# Shaping a minibinder for a Bacillaceae Zn-dependent protease

The target was a Zn-dependent protease from Bacillaceae, or possibly one domain of it.

Target sequence: MSVRKVVQTTLRWLFPFFYGHEIEIIDQFHEWSAYERMPITVEDVKWYVEQVREKDPRALKGIKSIILCNMEPQFHPNVRGSYTVDVEKREVNIRLYGMAYLPSIDTYTLDYSDTGELKAGFTPAQARDLMLSTLGHEIGHNVEYRRSGRLFGDDIEKFCDRYADELNIVVDPERSGQWRLFFIDDVIPL

Starting minibinder: GPRRILAVVYPYDDDVREIARLVEEQLDDFLGGGGIEAVTIEYDKARDEDIIYVYFREPEKIDYDAVYDAMKYEIVPDVQRRIRELKARR

The predicted pose of the binder on its target:
């Protein structure tokens, strides 16, 4: 036990350094229900990753795969993504989950009222940008994990939100409902 | 060092003046009054977006992490709610 435990701990700390720069983008989403849908495609993810590579290429280091998959029943319904380190498989992975979907009105949702009324509705374009912003948040976890080895904390979640906002990557700005916040240095305003 | 300008970017909205007024009002209150030098509005036709720029009177004294947190988690959601209510009353 002690030797196996020591080896696993050492490999856990080194896993991000051993993975290459090529990221596998894997579609494991299944259309098992009309009320769950993935608002983004593999091509959307590839495009977003190339935008990140242009702006902050070191942020992608160590990520093995980005996986589109179905909602996890044990997660809160508005969980859209996750960043995981799998010690046994020696993998660092990002998952993006399908969203609840109302086919009759072509609308994605994160929330309903106590009476079942739709409280927050997103068009397909809005849902796409929301999911890609979520991908930016999960890449933020990779930046922080590589810097500090930490996965959890309110300060980390806030950093990841700011990281995604500061990337300022929007697929369809005319259709996006997201407000973005960032600071601009006033020395070179252009 | 460089002075930072806050940018608030969102899809074009006919109520842009009221949005800017609410952002300025709530952010100035957060800063304790008199902390904002100017607020300007730019429309980006290519993206169909409004951009609100907030210039701080004493930018060296601003706690930018605190401003970001207040904007992201308190002020923007409240402005969005107030604008929805304004639109519903029309």
């Amino acid at each position: 036990m002690s030797v196996r435990k020591v080896v696993q701990t050492t490999l856990r700390w080194l896993f991000p350094f051993f993975y290459g720069h090529e990221i596998e983008i894997i579609d494991q989403f299944h259309e098992w229900s009309a009320y769950e849908r993935m608002p983004i495609t593999v091509e959307d993810v590839k495009w977003y990753v190339e935008q990140v590579r242009e702006k902050d290429p070191r942020a992608l280091k160590g990520i093995k795969s980005i996986i589109l998959c179905n909602m996890e029943p044990q997660f809160h319904p508005n969980v859209r993504g996750s960043y995981t380190v799998d010690v046994e498989k020696r993998e660092v992975n990002i998952r993006l989950y399908g969203m609840a979907y109302l086919p009759s009105i072509d609308t994605y949702t994160l929330d309903y009222s106590d009476t079942g009324e739709l409280k927050a509705g997103f068009t397909p374009a809005q849902a796409r940008d929301l999911m890609l912003s979520t991908l930016g948040h999960e890449i933020g976890h990779n930046v922080e994990y590589r810097r500090s080895g930490r996965l959890f904390g309110d300060d980390i979640e806030k950093f990841c939100d700011r990281y995604a906002d500061e990337l300022n990557i929007v697929v369809d700005p005319e259709r996006s409902g997201q407000w973005r916040l960032f600071f601009i240095d006033d020395v070179i305003p252009l | 060092g460089p002075r930072r300008i806050l940018a608030v970017v969102y899809p074009y909205d006919d109520d842009v003046r009221e949005i800017a007024r609410l952002v300025e009002e709530q952010l100035d209150d957060f800063l304790g009054g008199g902390g904002i030098e100017a607020v300007t509005i730019e429309y980006d036709k290519a993206r169909d977006e409004d951009i609100i720029y907030v210039y701080f009177r004493e930018p060296e004294k601003i706690d930018y992490d605190a401003v970001y947190d207040a904007m992201k988690y308190e002020i923007v959601p409240d402005v969005q709610r107030r604008i929805r209510e304004l639109k519903a009353r029309r």

All structures and binding effects here were predicted by computation, not measured.

## The binder's first strand

Round 1 tried I5F+L6I+D69E, which scored below the starting design, the first parent. The swaps reshaped hydrophobic side chains on the binder's first strand and lengthened an acid on its second helix. Neither design had a reliable placement on the target, so contacts could not explain the drop.

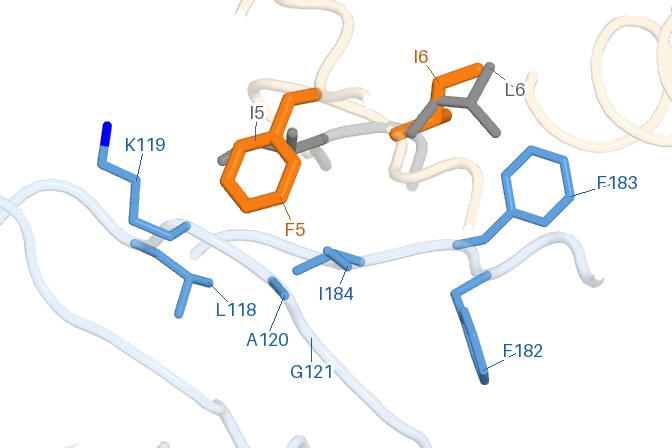
I5F+L6I near target L118 to G121 and F182 to I184, with the old binder overlaid on the new pose, old side chains gray, new ones orange and target residues blue. Here and below, any dashes link polar atoms that lie close in one sampled model; a bond that most other predictions lack is treated as absent in the text.

In round 2, L6V alone also scored below the parent. Valine is shorter than leucine and offers less hydrophobic surface, but with the binder's position still uncertain, no lost contact could be identified.

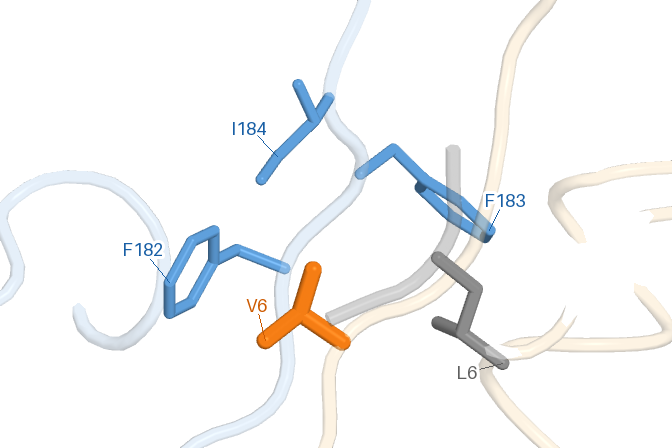
L6V beside target F182, F183 and I184.

Round 3's L6G+P11A scored below the parent too. Glycine has no side chain and alanine lacks proline's ring, so both swaps may have loosened the first strand. There was still no dependable pose to check that against.

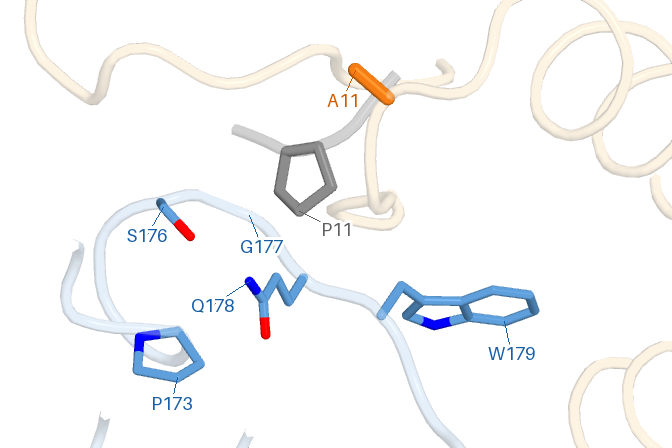
P11A near target P173 and S176 to W179.

I5L+M71L, in round 4, scored about level with the parent and was not kept. Both swaps exchanged hydrophobic residues of similar size, on the first strand and second helix respectively, and the docking remained unresolved.

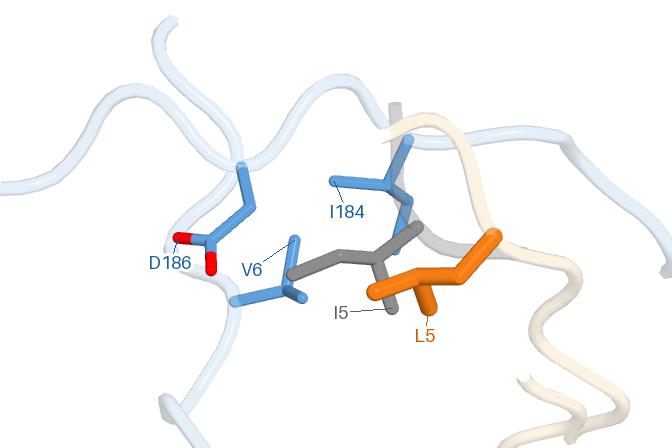
I5L with target V6, I184 and D186.

## Around target E174 and W179

Round 5 made the single swap D48Q and scored far above the parent. The binder now had a well-defined pose, with Q48, on its third strand, resting against target E174. A plausible reading is that aspartate had been repelled by that glutamate, whereas neutral, polar glutamine could sit beside it. This design became the parent.

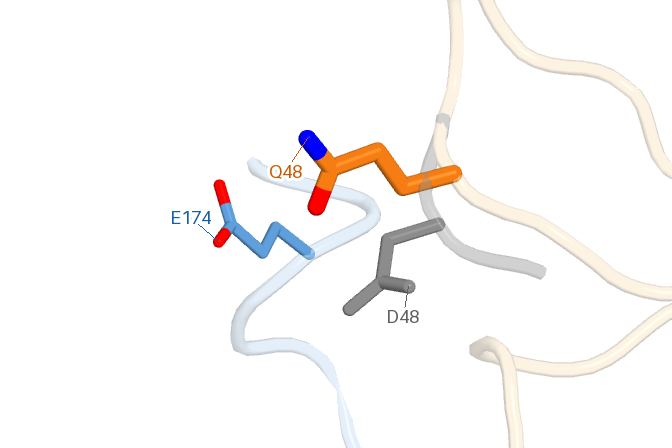
D48Q next to target E174.

In round 6, Y10M+R84E scored above the new parent, and both swaps were carried forward. On the first strand, M10 lay against target W179, as the tyrosine had, and its flexible side chain may have fitted the indole ring better. Binder position 84, on the second helix, made no consistent target contact with either charge. Because the swaps came together, neither could take the credit.

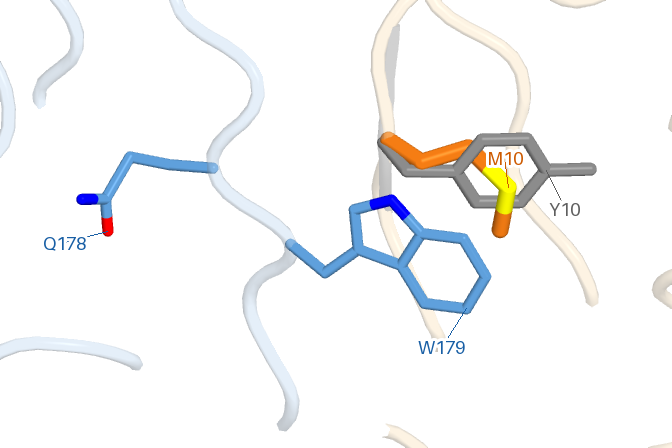
Y10M beside target Q178 and W179.

## The second helix and the paired strands

Round 7 combined L6Y+D65Y+D69V and scored far below the parent. Binder L6 had leaned on target F183, while D65 and D69, on the second helix, had formed salt bridges with target R162 and K158 respectively. The variant could no longer be placed reliably. Removing the acids opposite this basic patch was a likely cost, though the bulkier tyrosine at position 6 may also have interfered.

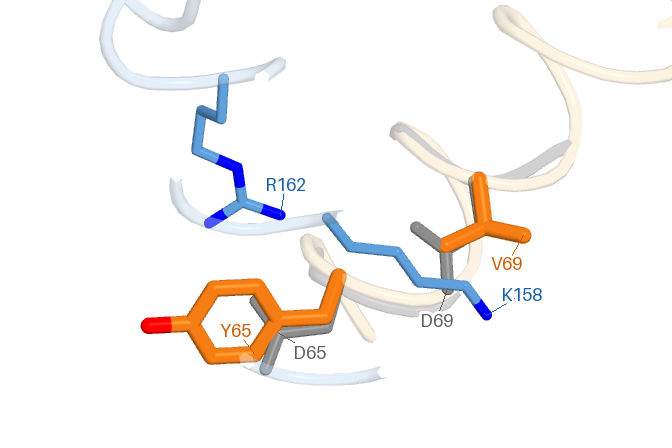
D65Y+D69V overlaid on the parent's pose, with target K158 and R162.

V8R+P11H followed in round 8, scoring far below the parent. Binder V8 had nestled against target L181, and P11 against target G177; after the swaps, no clear pose remained. Arginine would put a long, charged group at a hydrophobic contact, and histidine might crowd the close approach that a glycine allows. Either could have been responsible.

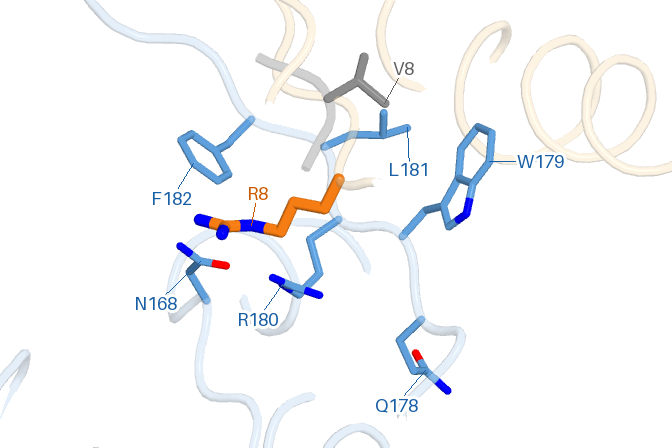
V8R overlaid on the parent's pose, near target N168 and Q178 to F182.

With R4D+Y68F, round 9 scored far below the parent as well. Binder R4 had made a salt bridge with target D185, so aspartate would set acid against acid. Binder Y68 had packed against target R162, L181 and F183 while hydrogen bonding to target D165. Phenylalanine keeps the ring but lacks the hydroxyl for such a bond. The pose became uncertain, and the costs of the swaps could not be separated.

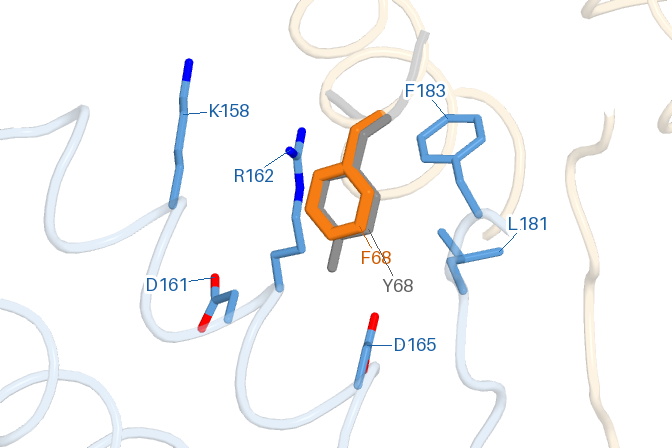
Y68F overlaid on the parent's pose, among target residues including R162, D165, L181 and F183.

Round 10 tried G1A+I5E+L6R, which scored far below the parent. Binder G1 had no lasting target contact, but I5 had shared a backbone hydrogen bond with target I184, and L6 had covered target F183. The variant had no settled position. Although charged residues can make the same backbone bonds, they probably suited this hydrophobic stretch of the target's strand poorly.

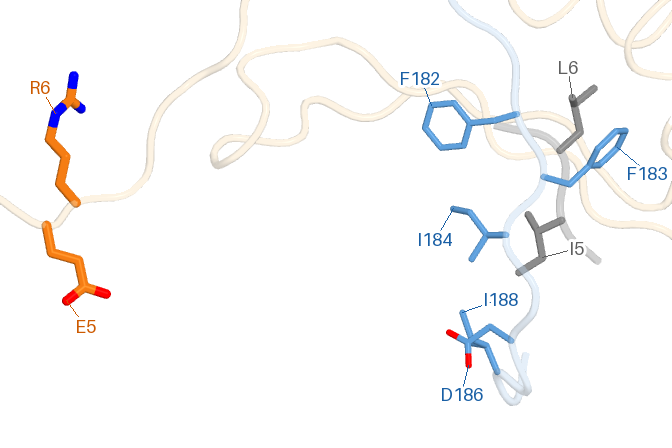
I5E+L6R overlaid on the parent's pose, with target F182 to I184, D186 and I188.

## The W179 contact and the binder's second strand

In round 11, M10R+E84D scored far below the parent. Binder R10 still touched target W179, and D84, like the glutamate before it, had no regular partner on the target. Elsewhere, binder Q80 went from packing against W179 to hydrogen bonding with it, and binder R3 gained contact with target I188. The tryptophan may prefer an uncharged neighbor at position 10, or aspartate, a poorer helix former than glutamate, may have unsettled the second helix.

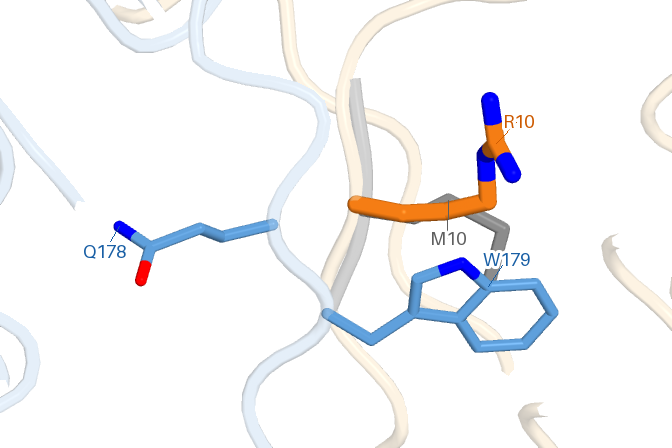
M10R beside target Q178 and W179.

Round 12's E42Q scored about the same as the parent, which stayed in place. Neither glutamate nor glutamine at this position on the binder's second strand engaged the target consistently, which may be why the charge mattered little.

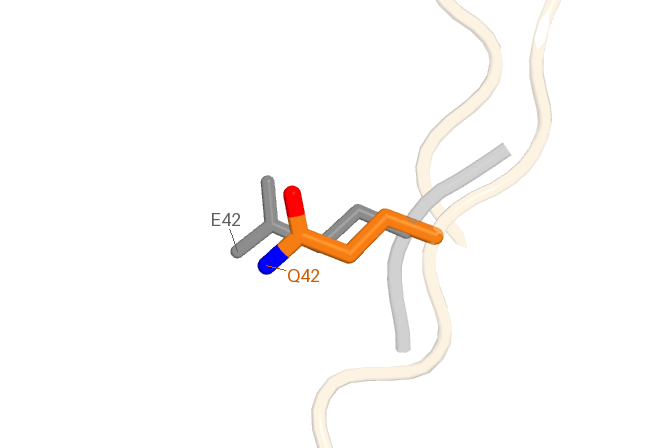
E42Q, with no target residue close enough to be drawn.

## Along target R180 to F182

V8D+K72H scored far below the parent in round 13. Binder V8 and K72 had both pressed against target L181, and K72 had also formed a salt bridge with target D165. The variant lacked a trustworthy pose. Histidine is shorter than lysine and usually neutral, making it an unlikely substitute in that bridge. Both charges had now fared badly at binder position 8, consistent with a hydrophobic preference, though each came with another swap.

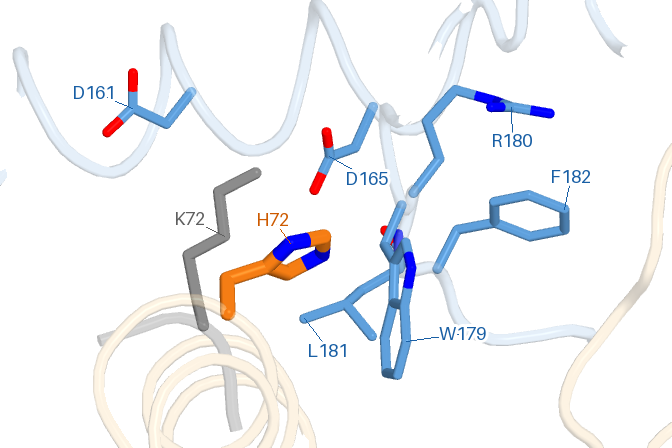
K72H overlaid on the parent's pose, with target D161, D165 and W179 to F182.

Round 14 removed just a methyl group with A7G, and scored far below the parent. Glycine kept the backbone hydrogen bond to target F182 but lost alanine's packing against target F182 and I184. Binder I51 and Y53 gained contact with F182, while binder Y73 and V76 lost their packing against target K158 and L181 respectively.

This swap came alone, so the loss was its own. The methyl probably filled a small hydrophobic space, and glycine's flexibility may also have weakened the strand.

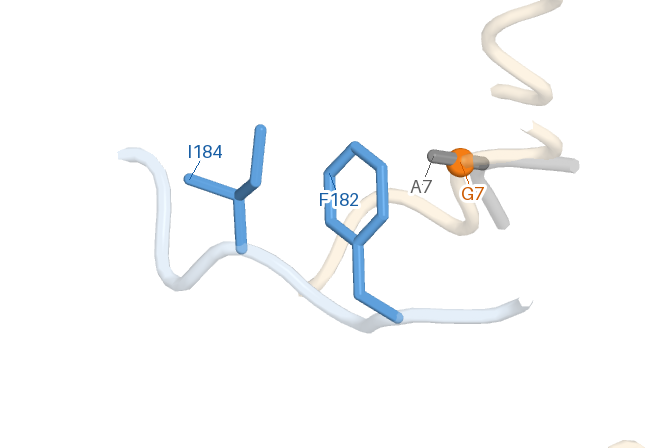
A7G with target F182 and I184.

Round 15 brought V9P+I19W+Q48R and scored far below the parent. Binder V9 had packed against target R180 and F182 and shared a backbone hydrogen bond with R180. Binder I19, on the first helix, had met target W179, and Q48 had met target E174. Afterward the binder's placement was unclear. Proline lacks an amide hydrogen and tends to disrupt strand pairing, making it a natural suspect, but the larger tryptophan and arginine could also have contributed.

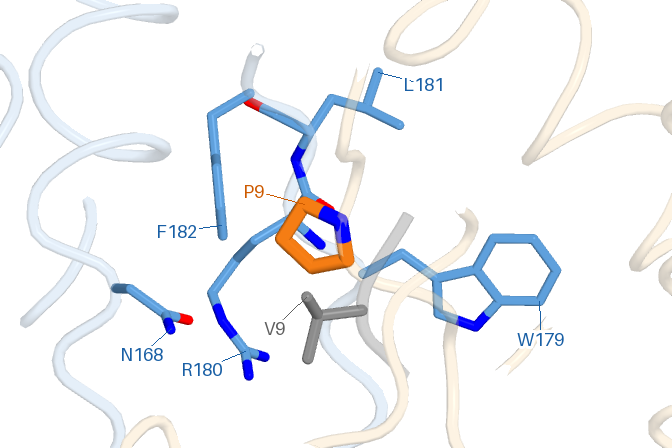
V9P overlaid on the parent's pose, near target N168 and W179 to F182.

## The edges of the interface

In round 16, P2K+E42Q+R82I scored above the parent and replaced it. Binder P2 had grazed target D186 and V187, whereas K2 only brushed D186. Binder positions 42 and 82 had no persistent target contact before or after, and binder V79 lost its contact with target W179.

These contacts did not explain the gain. Lysine near an acid might add some attraction, and E42Q alone had changed little, but neither P2K nor R82I was tested separately.

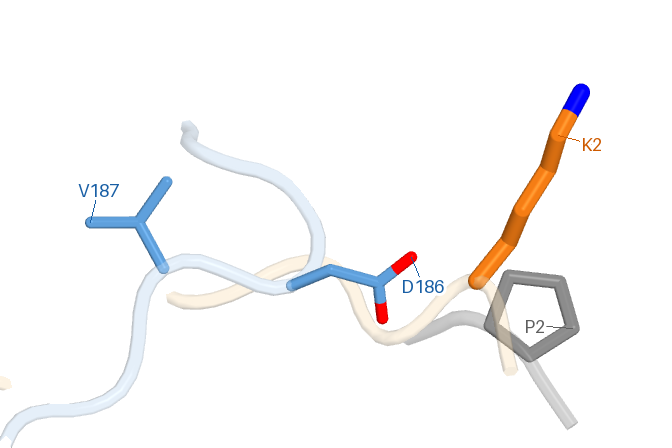
P2K near target D186 and V187.

Round 17's swap, E49D, scored far below the parent. On the binder's third strand, E49 had lain against target P173 and formed a salt bridge with target R180. Aspartate kept the bridge but lost the proline contact, suggesting that glutamate's extra methylene mattered. Binder V8 also lost touch with target W179. A new hydrogen bond from binder Q48 to target E174 and the return of binder V79 to W179 did not make up the difference.

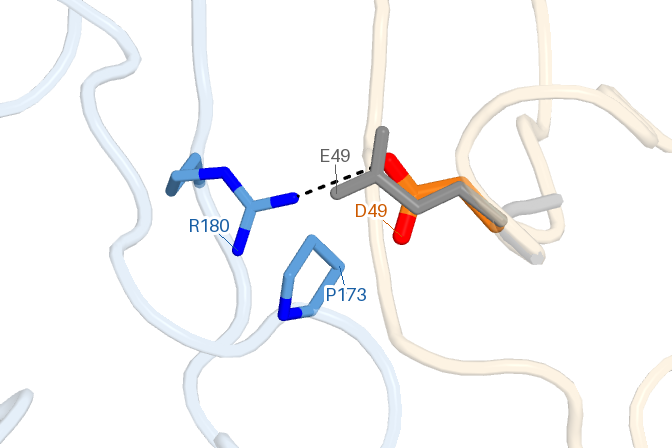
E49D with target P173 and R180.

G1M+I5V, in round 18, scored below the parent. Binder M1 skimmed target D186 and I188, where glycine had skimmed only D186. Binder V5 kept the backbone bond to target I184 and added contact with D186, while binder F56 and V79 reached target F183 and W179 respectively. The added contacts left the drop unexplained.

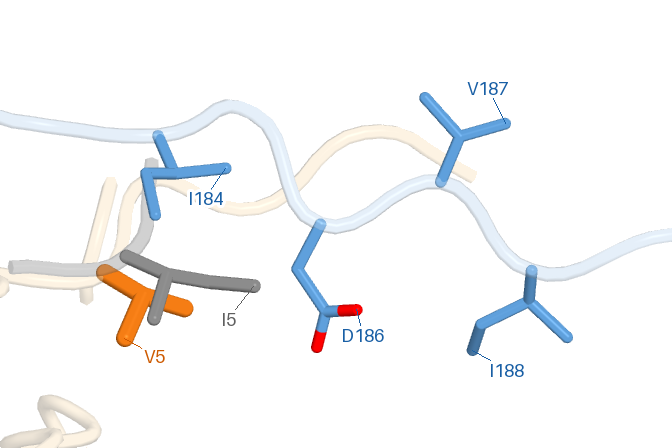
I5V with target I184 and D186 to I188.

## What this target wants from a binder

The best design came from round 16 and scored far above the start. It carried P2K+Y10M+E42Q+D48Q+R82I+R84E, and its interface was predicted with confidence.

Final sequence: GKRRILAVVMPYDDDVREIARLVEEQLDDFLGGGGIEAVTIQYDKARQEDIIYVYFREPEKIDYDAVYDAMKYEIVPDVQRIIEELKARR

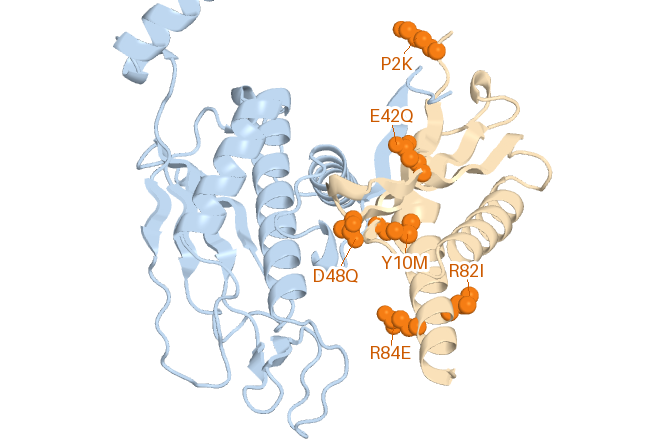
The whole final complex, with the target pale blue, the binder pale orange and side chains that differ from the start as orange spheres.

The predictions favored a binder strand paired with the target's own, through backbone hydrogen bonds from binder R3, I5, A7 and V9 to target D186, I184, F182 and R180 respectively. Hydrophobic side chains lined that pairing: binder L6 on target F183, A7 and V9 on F182, V8 on L181, and M10 on W179. Alanine's methyl at position 7 had the most direct support.

Beside the strand, the favored design matched charges, with binder R4 facing target D185, D65 facing R162, D69 facing K158, and K72 facing D165. Binder Y68 supplied both an aromatic ring and a hydrogen bond. These positions were only changed in combinations, so their individual importance remained an inference.

At the target's P173 and E174, single swaps favored neutral glutamine at binder position 48 and the longer acid, glutamate, at 49. The predictions argued most clearly against aspartate at either position and glycine at 7. More tentatively, they disfavored charges in the hydrophobic stretch of the first strand, proline at 9, and removing the binder's salt-bridging side chains.